Client: The target is the bacterial superoxide dismutase [Cu-Zn], possibly a single domain of it, and the binder is a nanobody.
Target sequence: MSRIGLAGAALLIVGCAGMTAPADNTAWAELRRADGQIVGTATFTQIGSALRVLLEVQGLPPGAKGVHVHAVGTCEGPAFTSAGAHFNPDGRQHGALNHPLGPHAGDLPNITVGADGRGRLESTTELMSLGSGPSSVFDADGSAIIVHAAPDDFRTDPTGNSGARIACGVIVRK
Starting binder, numbered sequentially along the chain: QVQLQESGGGLVQPGGSLRLSCAASGTLANLFAMGWYRQAPGKERELVASIVSDGLTKYAESVEGRFTISRDNVKNTLYLQMNSLKPEDTAMYYCRDIELGSWGQGTQVTVSS

Predicted starting complex, target first:
């Protein structure tokens, strides 16, 4: 019996390749609906002063959907109100188009979910970080990433009219 | 890291048109929110127009109806079509990545007879 076969084919050796990034430079969230079904993965990669966010979802209704980092790292269903408001260390209003009062540091682009229930969002920001200090998603309360039922309008405080929270994942270090 | 390069400025008579371009490059090219700002002599830099990746826009009141912001997400290029130009539009125009805070070098627009 070979240990190579045990380590192998189905085990996603690919996952080991993803572990070459320094531990402090990456974070992760597994997103679930209120019924506990896994519907996505978010990956956070610190690149200098910028944070790259990659969100991939499946099993969600089609359409554009608001996505935000929320201020508390707790995902208690069914409404996910435990995650608190959008992550907002600078005390700003909602919305990337809400000049000069916005955005929240946690405001992200919408994710477009296709007819097959899948979607992908990649975005980069300097308003959040994995390090220390007020922009860090790893404050005392932690942070969560949430997908909303409706699109963010990028203007309307406090939520961009993005509607109910339909998926939530606690952001953790890898 | 994003590098921004503006072009398209120049001298134009009142009522004329110009089209500004801003090419974005670098390892972080998937940009969410972009904007055009301007700074007239002796004034603070002000927002002219902004656009997010899904095409929603915001305009300063002073330019609404005359200027059009647009973007090409494949080319990572931001545009500002400026019509019905007035002497008050004379300024250095800057492209900005709002989320990263990056600025371009600016392109001068001068509207005079």
The structures and the binding outcomes here are all computed estimates, and only experiments could confirm them.

Client: The first mutant has three edits: F to Y at position 32 in CDR1, S to W at position 50 in CDR2, and E to M at position 99 in CDR3. Would the binder bind better or worse?

Consultant: Worse, according to the prediction, so the starting binder remains the working design. Y32 keeps F32's packing on the target's A96, L108, P109 and F154 and adds D107. M99 keeps E99's contacts too: packing on T125 and L127, and a backbone-to-backbone hydrogen bond with E126. The clearer change is at position 50, where serine hydrogen-bonds to the target's H99. Tryptophan packs on H99 and L97 but loses that bond, a likely though unproven cost of swapping a small polar residue for a bulky one. The binder's T57 also loses its backbone hydrogen bond to R155, and L28 its packing on T124.

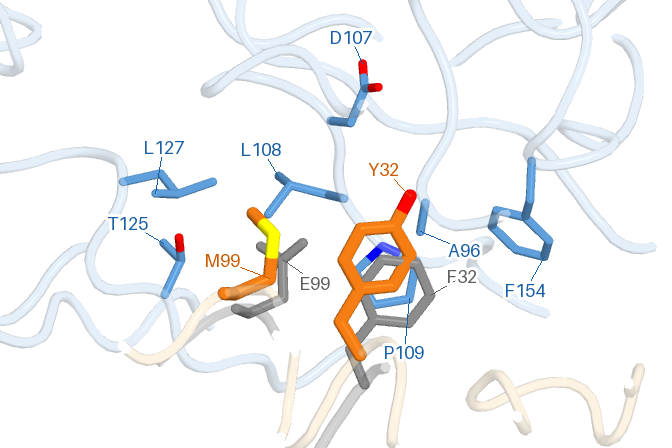
F to Y at position 32 and E to M at position 99, with the old side chains gray, the new ones orange and target residues including D107, P109, T125 and F154 blue. Each close-up shows one of several predicted models, with close polar atoms joined by dashes; the text counts only contacts that most of the models share.

Client: Next, N to Y at position 30 and F to Q at position 32, both in CDR1, with L to N at position 100 in CDR3. What does this do to binding?

Consultant: It is predicted to impair binding badly, and the working design stays as it was. The model finds no placement it trusts, so the new contacts can't be read. In the working design, N30 only grazes the target's E122, S123 and T124, while F32 packs on A96, L108, P109 and F154, and L100 packs on E126. Glutamine is polar and has no ring, so it probably suits F32's largely hydrophobic surroundings poorly. Still, the three edits can't be separated.

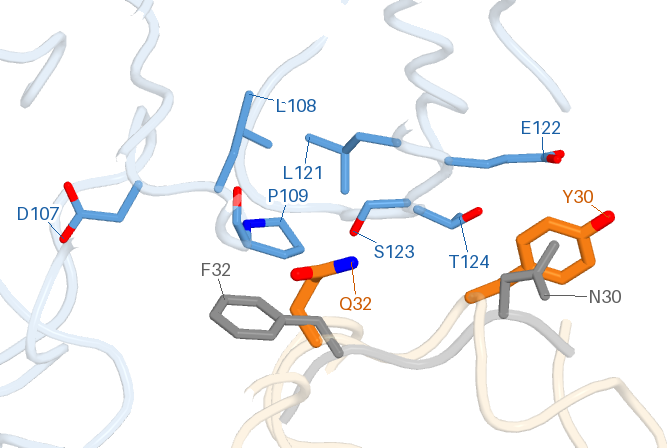
N to Y at position 30 and F to Q at position 32, laid onto the earlier design's pose, near the target's L108, P109, E122, S123 and T124.

Client: Now a single edit, F to M at position 32. Is this mutant better or worse than the working design?

Consultant: Much worse, by the prediction, and F32 stays. Again there is no reliable pose to read. With only one edit, though, the loss belongs to position 32. Methionine is hydrophobic and fairly large but has no aromatic ring, so the ring itself seems to matter against the target's A96, L108, P109 and F154.

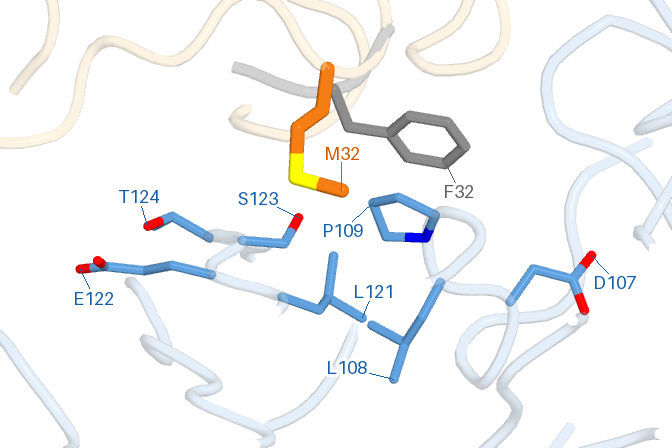
F to M at position 32, laid onto the earlier design's pose, near the target's D107, L108 and P109.

Client: Then L to G at position 28 in CDR1, K to R at position 58 in CDR2, and L to D at position 100 in CDR3. Helps, hurts or neutral?

Consultant: Hurts, and the predicted drop is large, so none of the three is kept. In the working design L28 packs on the target's I47 and T124, K58 on L97, and L100 on E126. The mutant has no dependable pose. An aspartate at position 100 would bring negative charge towards the negative E126, a plausible source of repulsion, but glycine also strips away L28's side chain, and the result doesn't divide the blame.

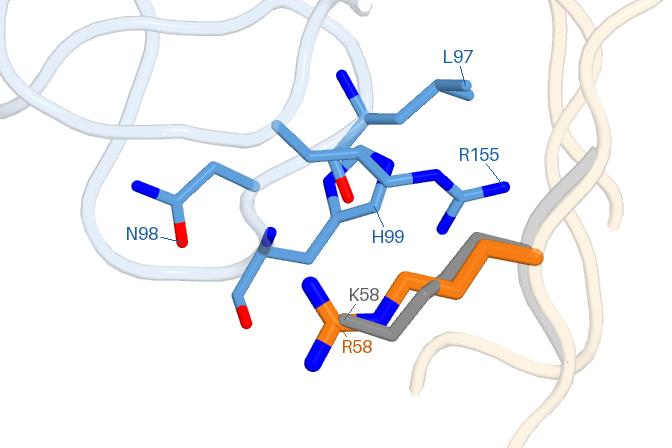
K to R at position 58, laid onto the earlier design's pose, near the target's L97, H99 and R155.

Client: Does F to Y at position 32, together with L to Q at position 56 and K to R at position 58 in CDR2, represent an improvement?

Consultant: No, a large predicted regression, and the working design is unchanged. L56 packs on the target's F154, as does F32, while K58 packs on L97. None of the replacements can be placed with confidence. Polar glutamine is probably a poorer partner for F154 than leucine, but that is only one of three candidate causes.

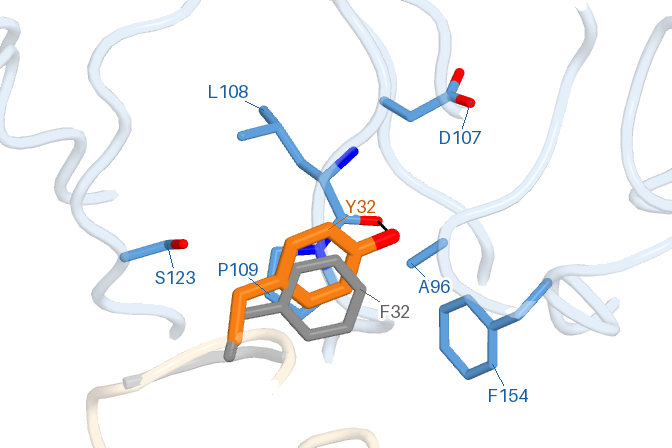
F to Y at position 32, near the target's A96, D107, L108, P109 and F154.

Client: What about L to F at position 28, S to T at position 53 in CDR2, and L to F at position 56? Would the binder bind better or worse?

Consultant: Far worse, as predicted, so all three edits are dropped. L28 packs on the target's I47 and T124, S53 only skims P109, and L56 packs on F154. The replacements stay hydrophobic at 28 and 56 and similar in character at 53, yet the model has no trusted pose for them. The contacts don't explain why; the extra bulk of the two phenylalanines is one possibility.

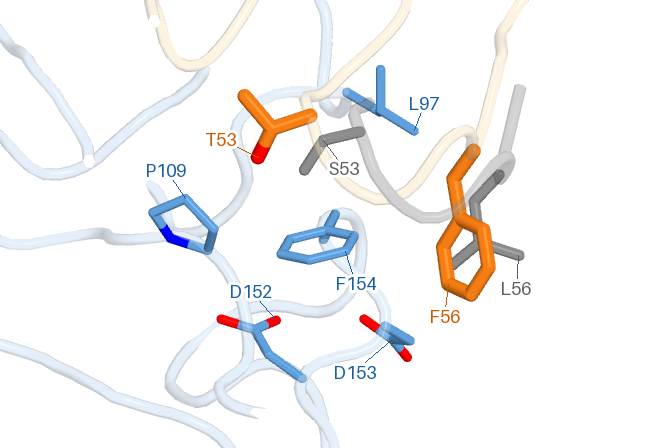
S to T at position 53 and L to F at position 56, near the target's L97, P109 and F154.

Client: Take K to Y at position 58 alone. What does it do to binding?

Consultant: It is predicted to enhance binding, and Y58 is carried forward into the working design. K58 packs on the target's L97, whereas Y58 packs on H99. A tyrosine ring is probably a better match for the histidine's aromatic ring than a flexible, charged lysine chain.

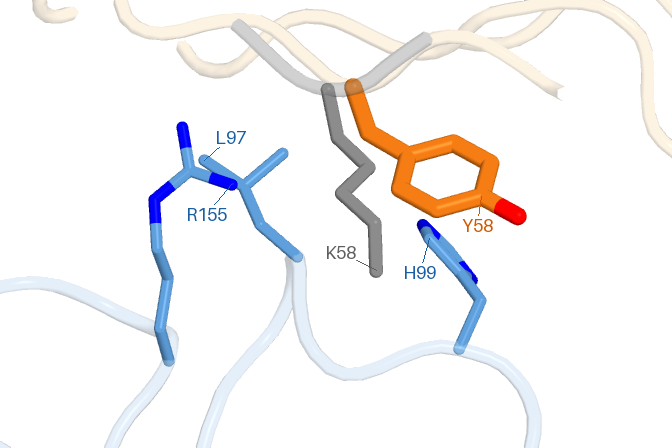
K to Y at position 58, near the target's L97, H99 and R155.

Client: From there, A to L at position 33 in CDR1, T to Q at position 57 in CDR2, and Y to R at position 58. Better or worse than the working design?

Consultant: Worse, the model expects, so Y58 stays. L33 packs on the target's A96, which A33 only grazes, and Q57 keeps T57's backbone hydrogen bond to R155. R58 even gains contacts: it packs on L97 as well as H99, and its side chain hydrogen-bonds to the backbone of L97. But it also sits close to the target's R155, and two positive charges there are a likely penalty. The binder's E99 loses its backbone bond with E126 as well.

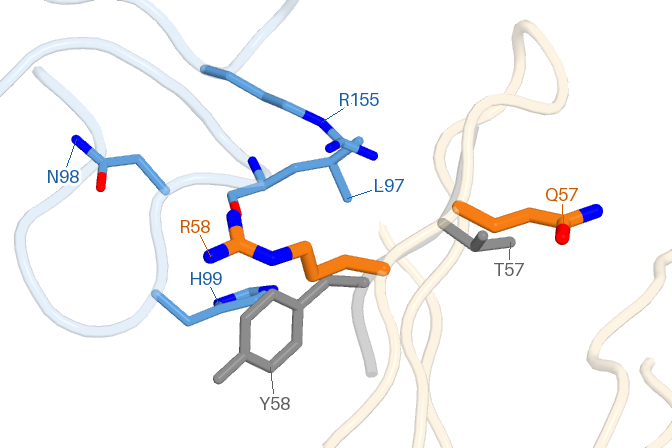
T to Q at position 57 and Y to R at position 58, near the target's L97, H99 and R155.

Client: L to T at position 28, N to K at position 30 and L to K at position 100: helps, hurts or neutral?

Consultant: Hurts, by the prediction, and the working design holds. T28 has no steady contact where L28 packs on the target's T124. K30 gains a backbone-to-backbone hydrogen bond with T124. K100 still packs on E126 but gives up T124 and T125, perhaps because a charged chain suits that patch less well than leucine. Elsewhere, A29 picks up T124 and I98 picks up H99, but E99 loses its backbone bond with E126, and the binder's D97 comes near that same negative residue.

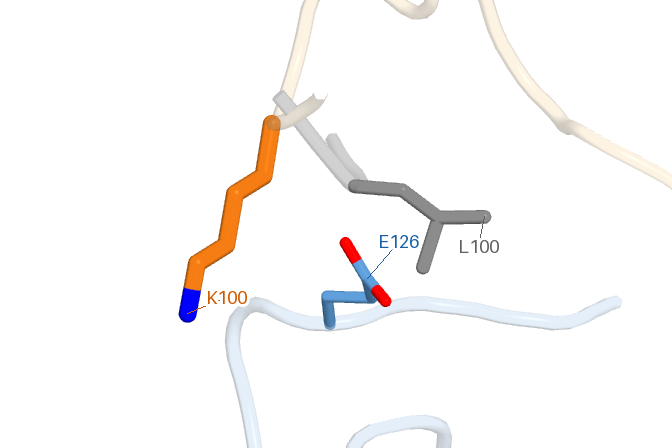
L to K at position 100, with the old binder laid onto the new pose, near the target's E126.

Client: Does combining F to Y at position 32, S to K at position 53 and Y to R at position 58 give an improvement?

Consultant: No, it is predicted to be far worse, and nothing is carried forward. F32 packs on the target's A96, P109 and F154, S53 lightly touches P109, and Y58 packs on H99. The mutant has no confident pose. Arginine at 58 may again suffer from the nearby positive R155, though the other two edits could contribute.

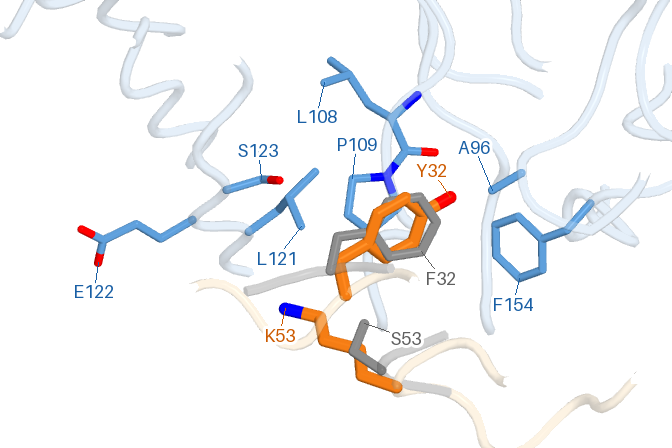
F to Y at position 32 and S to K at position 53, near the target's A96, L108, P109, E122 and F154.

Client: Next, S to W at position 53, L to M at position 56 and Y to L at position 58, all in CDR2. Would binding be better or worse?

Consultant: Much worse, apparently, on the model's estimate; the working design stays. S53 makes only light contact with the target's P109, L56 packs on F154, and Y58 on H99. No replacement has a trustworthy position. Leucine at 58 lacks the ring that tyrosine offers H99, which may matter, but the loss can't be assigned to one edit.

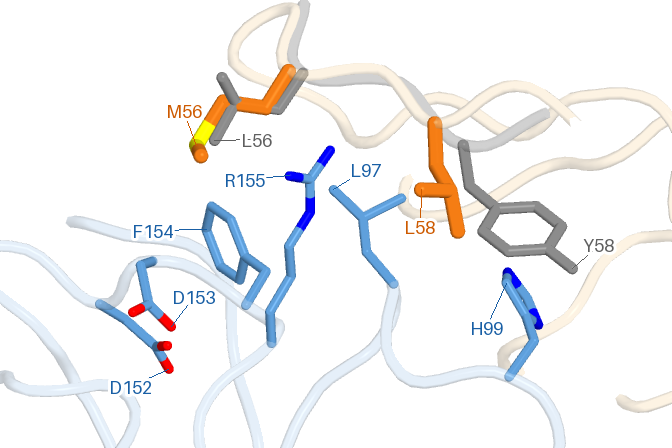
L to M at position 56 and Y to L at position 58, near the target's L97, H99, F154 and R155.

Client: Now three edits in CDR3: I to P at position 98, E to Y at position 99 and G to L at position 101. What is the effect?

Consultant: Binding is predicted to improve, and all three edits join the working design. E99 packs on the target's T125. Y99 packs on A96, P103, D107, T125 and L127, its side chain hydrogen-bonds to the backbone of D107, and the backbone bond with E126 remains. Tyrosine's size, ring and hydroxyl probably let it use this mixed pocket more fully. L101 adds packing on E126 and a backbone hydrogen bond to it, where G101 has no steady contact. P98 merely brushes L127, as I98 does H99. There are losses too: D54's hydrogen bond to N110, and L100's packing on T124 and T125. The gain belongs to the set, not to Y99 alone.

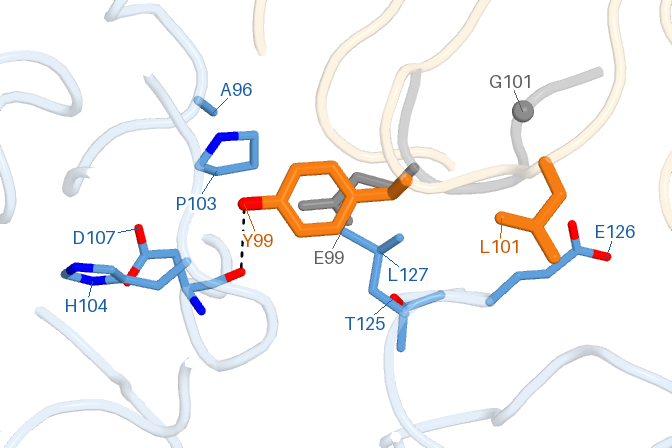
E to Y at position 99 and G to L at position 101, near the target's P103, D107, T125, E126 and L127.

Client: On top of that, N to M at position 30, L to M at position 101 and S to N at position 102 in CDR3. Better or worse than the working design?

Consultant: Better, the prediction says, so M30, M101 and N102 are carried forward. N30 hydrogen-bonds to the target's E122 and packs on it. M30 gives up that bond but packs on R52, E122 and S123, keeping the backbone-to-backbone bond with T124. Its longer, more hydrophobic chain probably covers more surface. M101 repeats L101's packing and backbone bond at E126, and N102 has no steady contact. That makes M30 the most visible change, but no mutant isolates it.

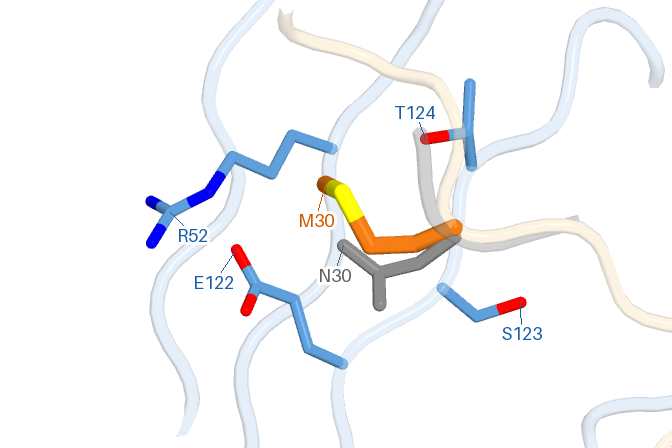
N to M at position 30, near the target's R52, E122, S123 and T124.

Client: S to T at position 53, D to Y at position 54 in CDR2, and M to V at position 101: helps, hurts or neutral?

Consultant: Hurts, with a large predicted loss, and the working design is kept. V101 retains both of M101's contacts with the target's E126. T53 loses S53's light touch on P109, and Y54 trades faint contact with N110 and F154 for faint contact with T112. The bigger losses lie elsewhere: S50's hydrogen bond to H99, L28's backbone bond to T124 and M30's packing on S123. New packing by Y37 on H99 and by Y58 on R155 doesn't make up for them. Bulky Y54 may disturb the fit, but that is unproven.

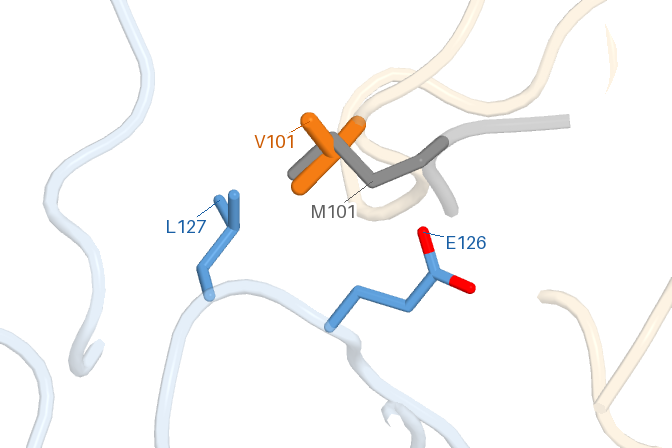
M to V at position 101, near the target's E126 and L127.

Client: Would S to D at position 50, T to F at position 57 and Y to K at position 99 be an improvement?

Consultant: No, a severe regression is predicted, and all three original residues stay. S50 hydrogen-bonds to the target's H99, T57's backbone bonds to R155, and Y99 packs on P103, D107, T125 and L127 while bonding to the backbones of D107 and E126. The mutant has no dependable pose. Lysine has no ring to replace tyrosine's broad packing, a probable handicap, but the other edits also touch working contacts.

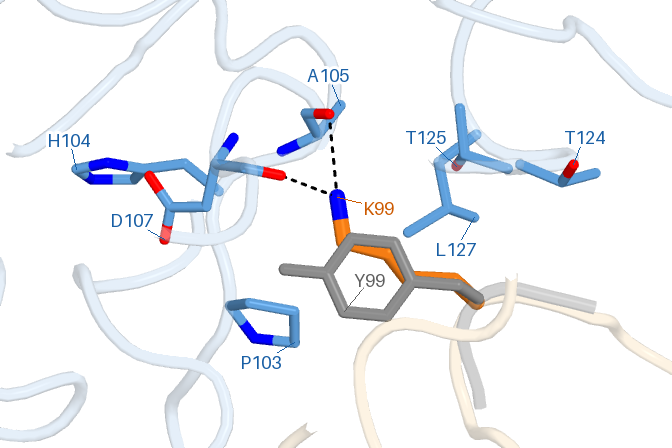
Y to K at position 99, near the target's P103, D107, T125 and L127.

Client: Then D to S at position 54 by itself. Would the binder bind better or worse?

Consultant: Neither; the prediction is about the same, and D54 stays in the working design. D54 only grazes the target's N110 and F154, and S54 still grazes F154. Y99 regains packing on A96. With so little contact at stake, the aspartate's charge seems to contribute little.

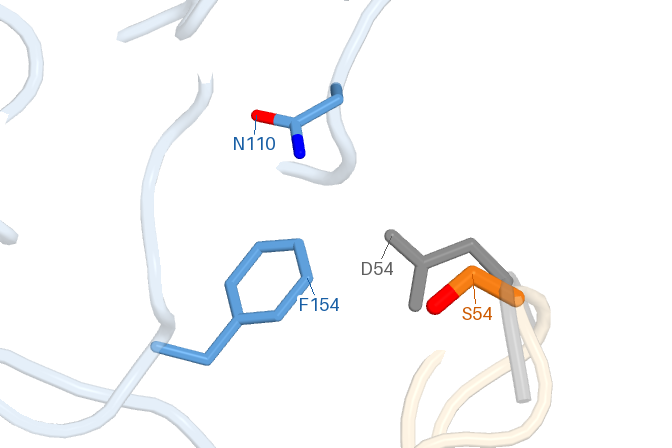
D to S at position 54, near the target's N110 and F154.

Client: And L to K at position 100 alone?

Consultant: It is predicted to impair binding strongly, so L100 stays. L100 packs on the target's T125 and E126; K100 keeps only E126. Opposite charges might be expected to help there, yet leucine's hydrophobic packing appears to be worth more. L28 also loses its packing on I47 and its backbone bond to T124. M30 exchanges packing on S123 for a backbone bond to it, and D54 now packs on F154. As the only edit, this one accounts for the loss.

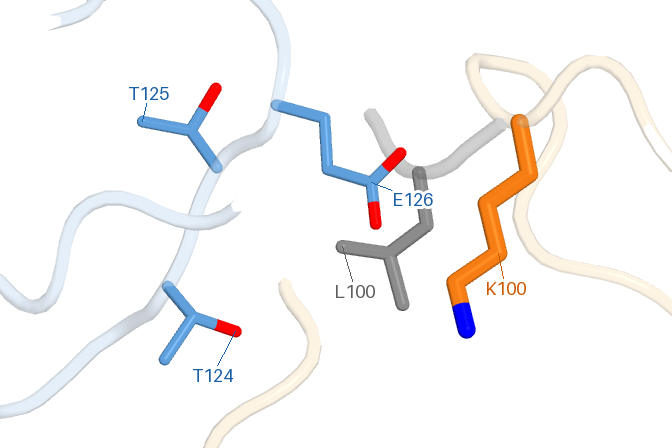
L to K at position 100, near the target's T124, T125 and E126.

Client: Last on my list: S to N at position 53, D to G at position 54 and T to D at position 57. Better or worse than the working design?

Consultant: Far worse, by the prediction, and the working design stands. There are local gains: N53 packs on the target's P109 and its side chain bonds to the backbone of E122, while G54's backbone bonds to N110. But D57 loses T57's backbone bond to R155, S50 loses its bond to H99, and L28 loses both I47 and T124. Those lost anchors probably outweigh the gains, including new contacts from Y37 and R45 to H99 and from Y58 to R155.

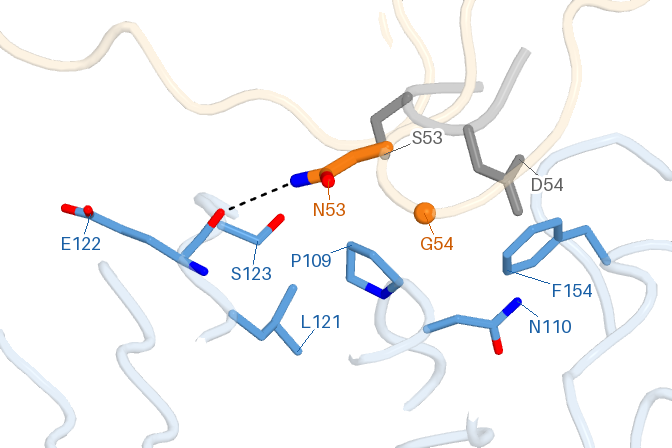
S to N at position 53 and D to G at position 54, near the target's P109, N110, E122 and F154.

Client: So which design is the overall best?

Consultant: The one carrying Y58, P98, Y99, M101, N102 and M30, which is predicted to bind far better than the starting binder.
Final binder: QVQLQESGGGLVQPGGSLRLSCAASGTLAMLFAMGWYRQAPGKERELVASIVSDGLTYYAESVEGRFTISRDNVKNTLYLQMNSLKPEDTAMYYCRDPYLMNWGQGTQVTVSS

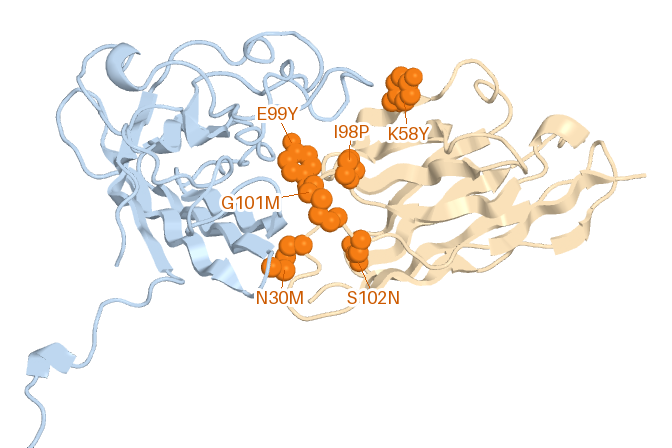
The whole final complex, with the target pale blue, the binder pale orange and the side chains that differ from the start shown as orange spheres.

Client: What does this target want from a binder?

Consultant: The predictions favor an aromatic, mostly hydrophobic core with a few well-kept hydrogen bonds. Position 32 wants phenylalanine against the target's A96, L108, P109 and F154. Methionine fails there on its own; tyrosine appears only in losing combinations, so its own effect is open. Position 58 favors tyrosine beside H99: it beats lysine directly, while arginine, near R155, and leucine lose in company. Position 100 needs leucine, since lysine alone is costly despite the neighbouring E126.

Position 99 seems to suit a tyrosine that fills the space around P103, D107, T125 and L127, and position 30 a methionine over R52, E122 and S123, though both arrived with other edits. Leucines at 28 and 56 look worth keeping, as every replacement tried there lost, always in combination. A small serine at 50 is favored for its bond to H99, and T57 for its backbone bond to R155, though keeping that bond isn't sufficient. Position 101 contacts E126 through leucine, methionine or valine alike, so contacts alone don't rank them. Position 54 tolerates serine, but the larger changes there came in losing sets.

What to avoid, on these predictions, is positive charge near R155, charged or polar replacements for the hydrophobic anchors, and any local gain that costs the bonds at H99 and T124.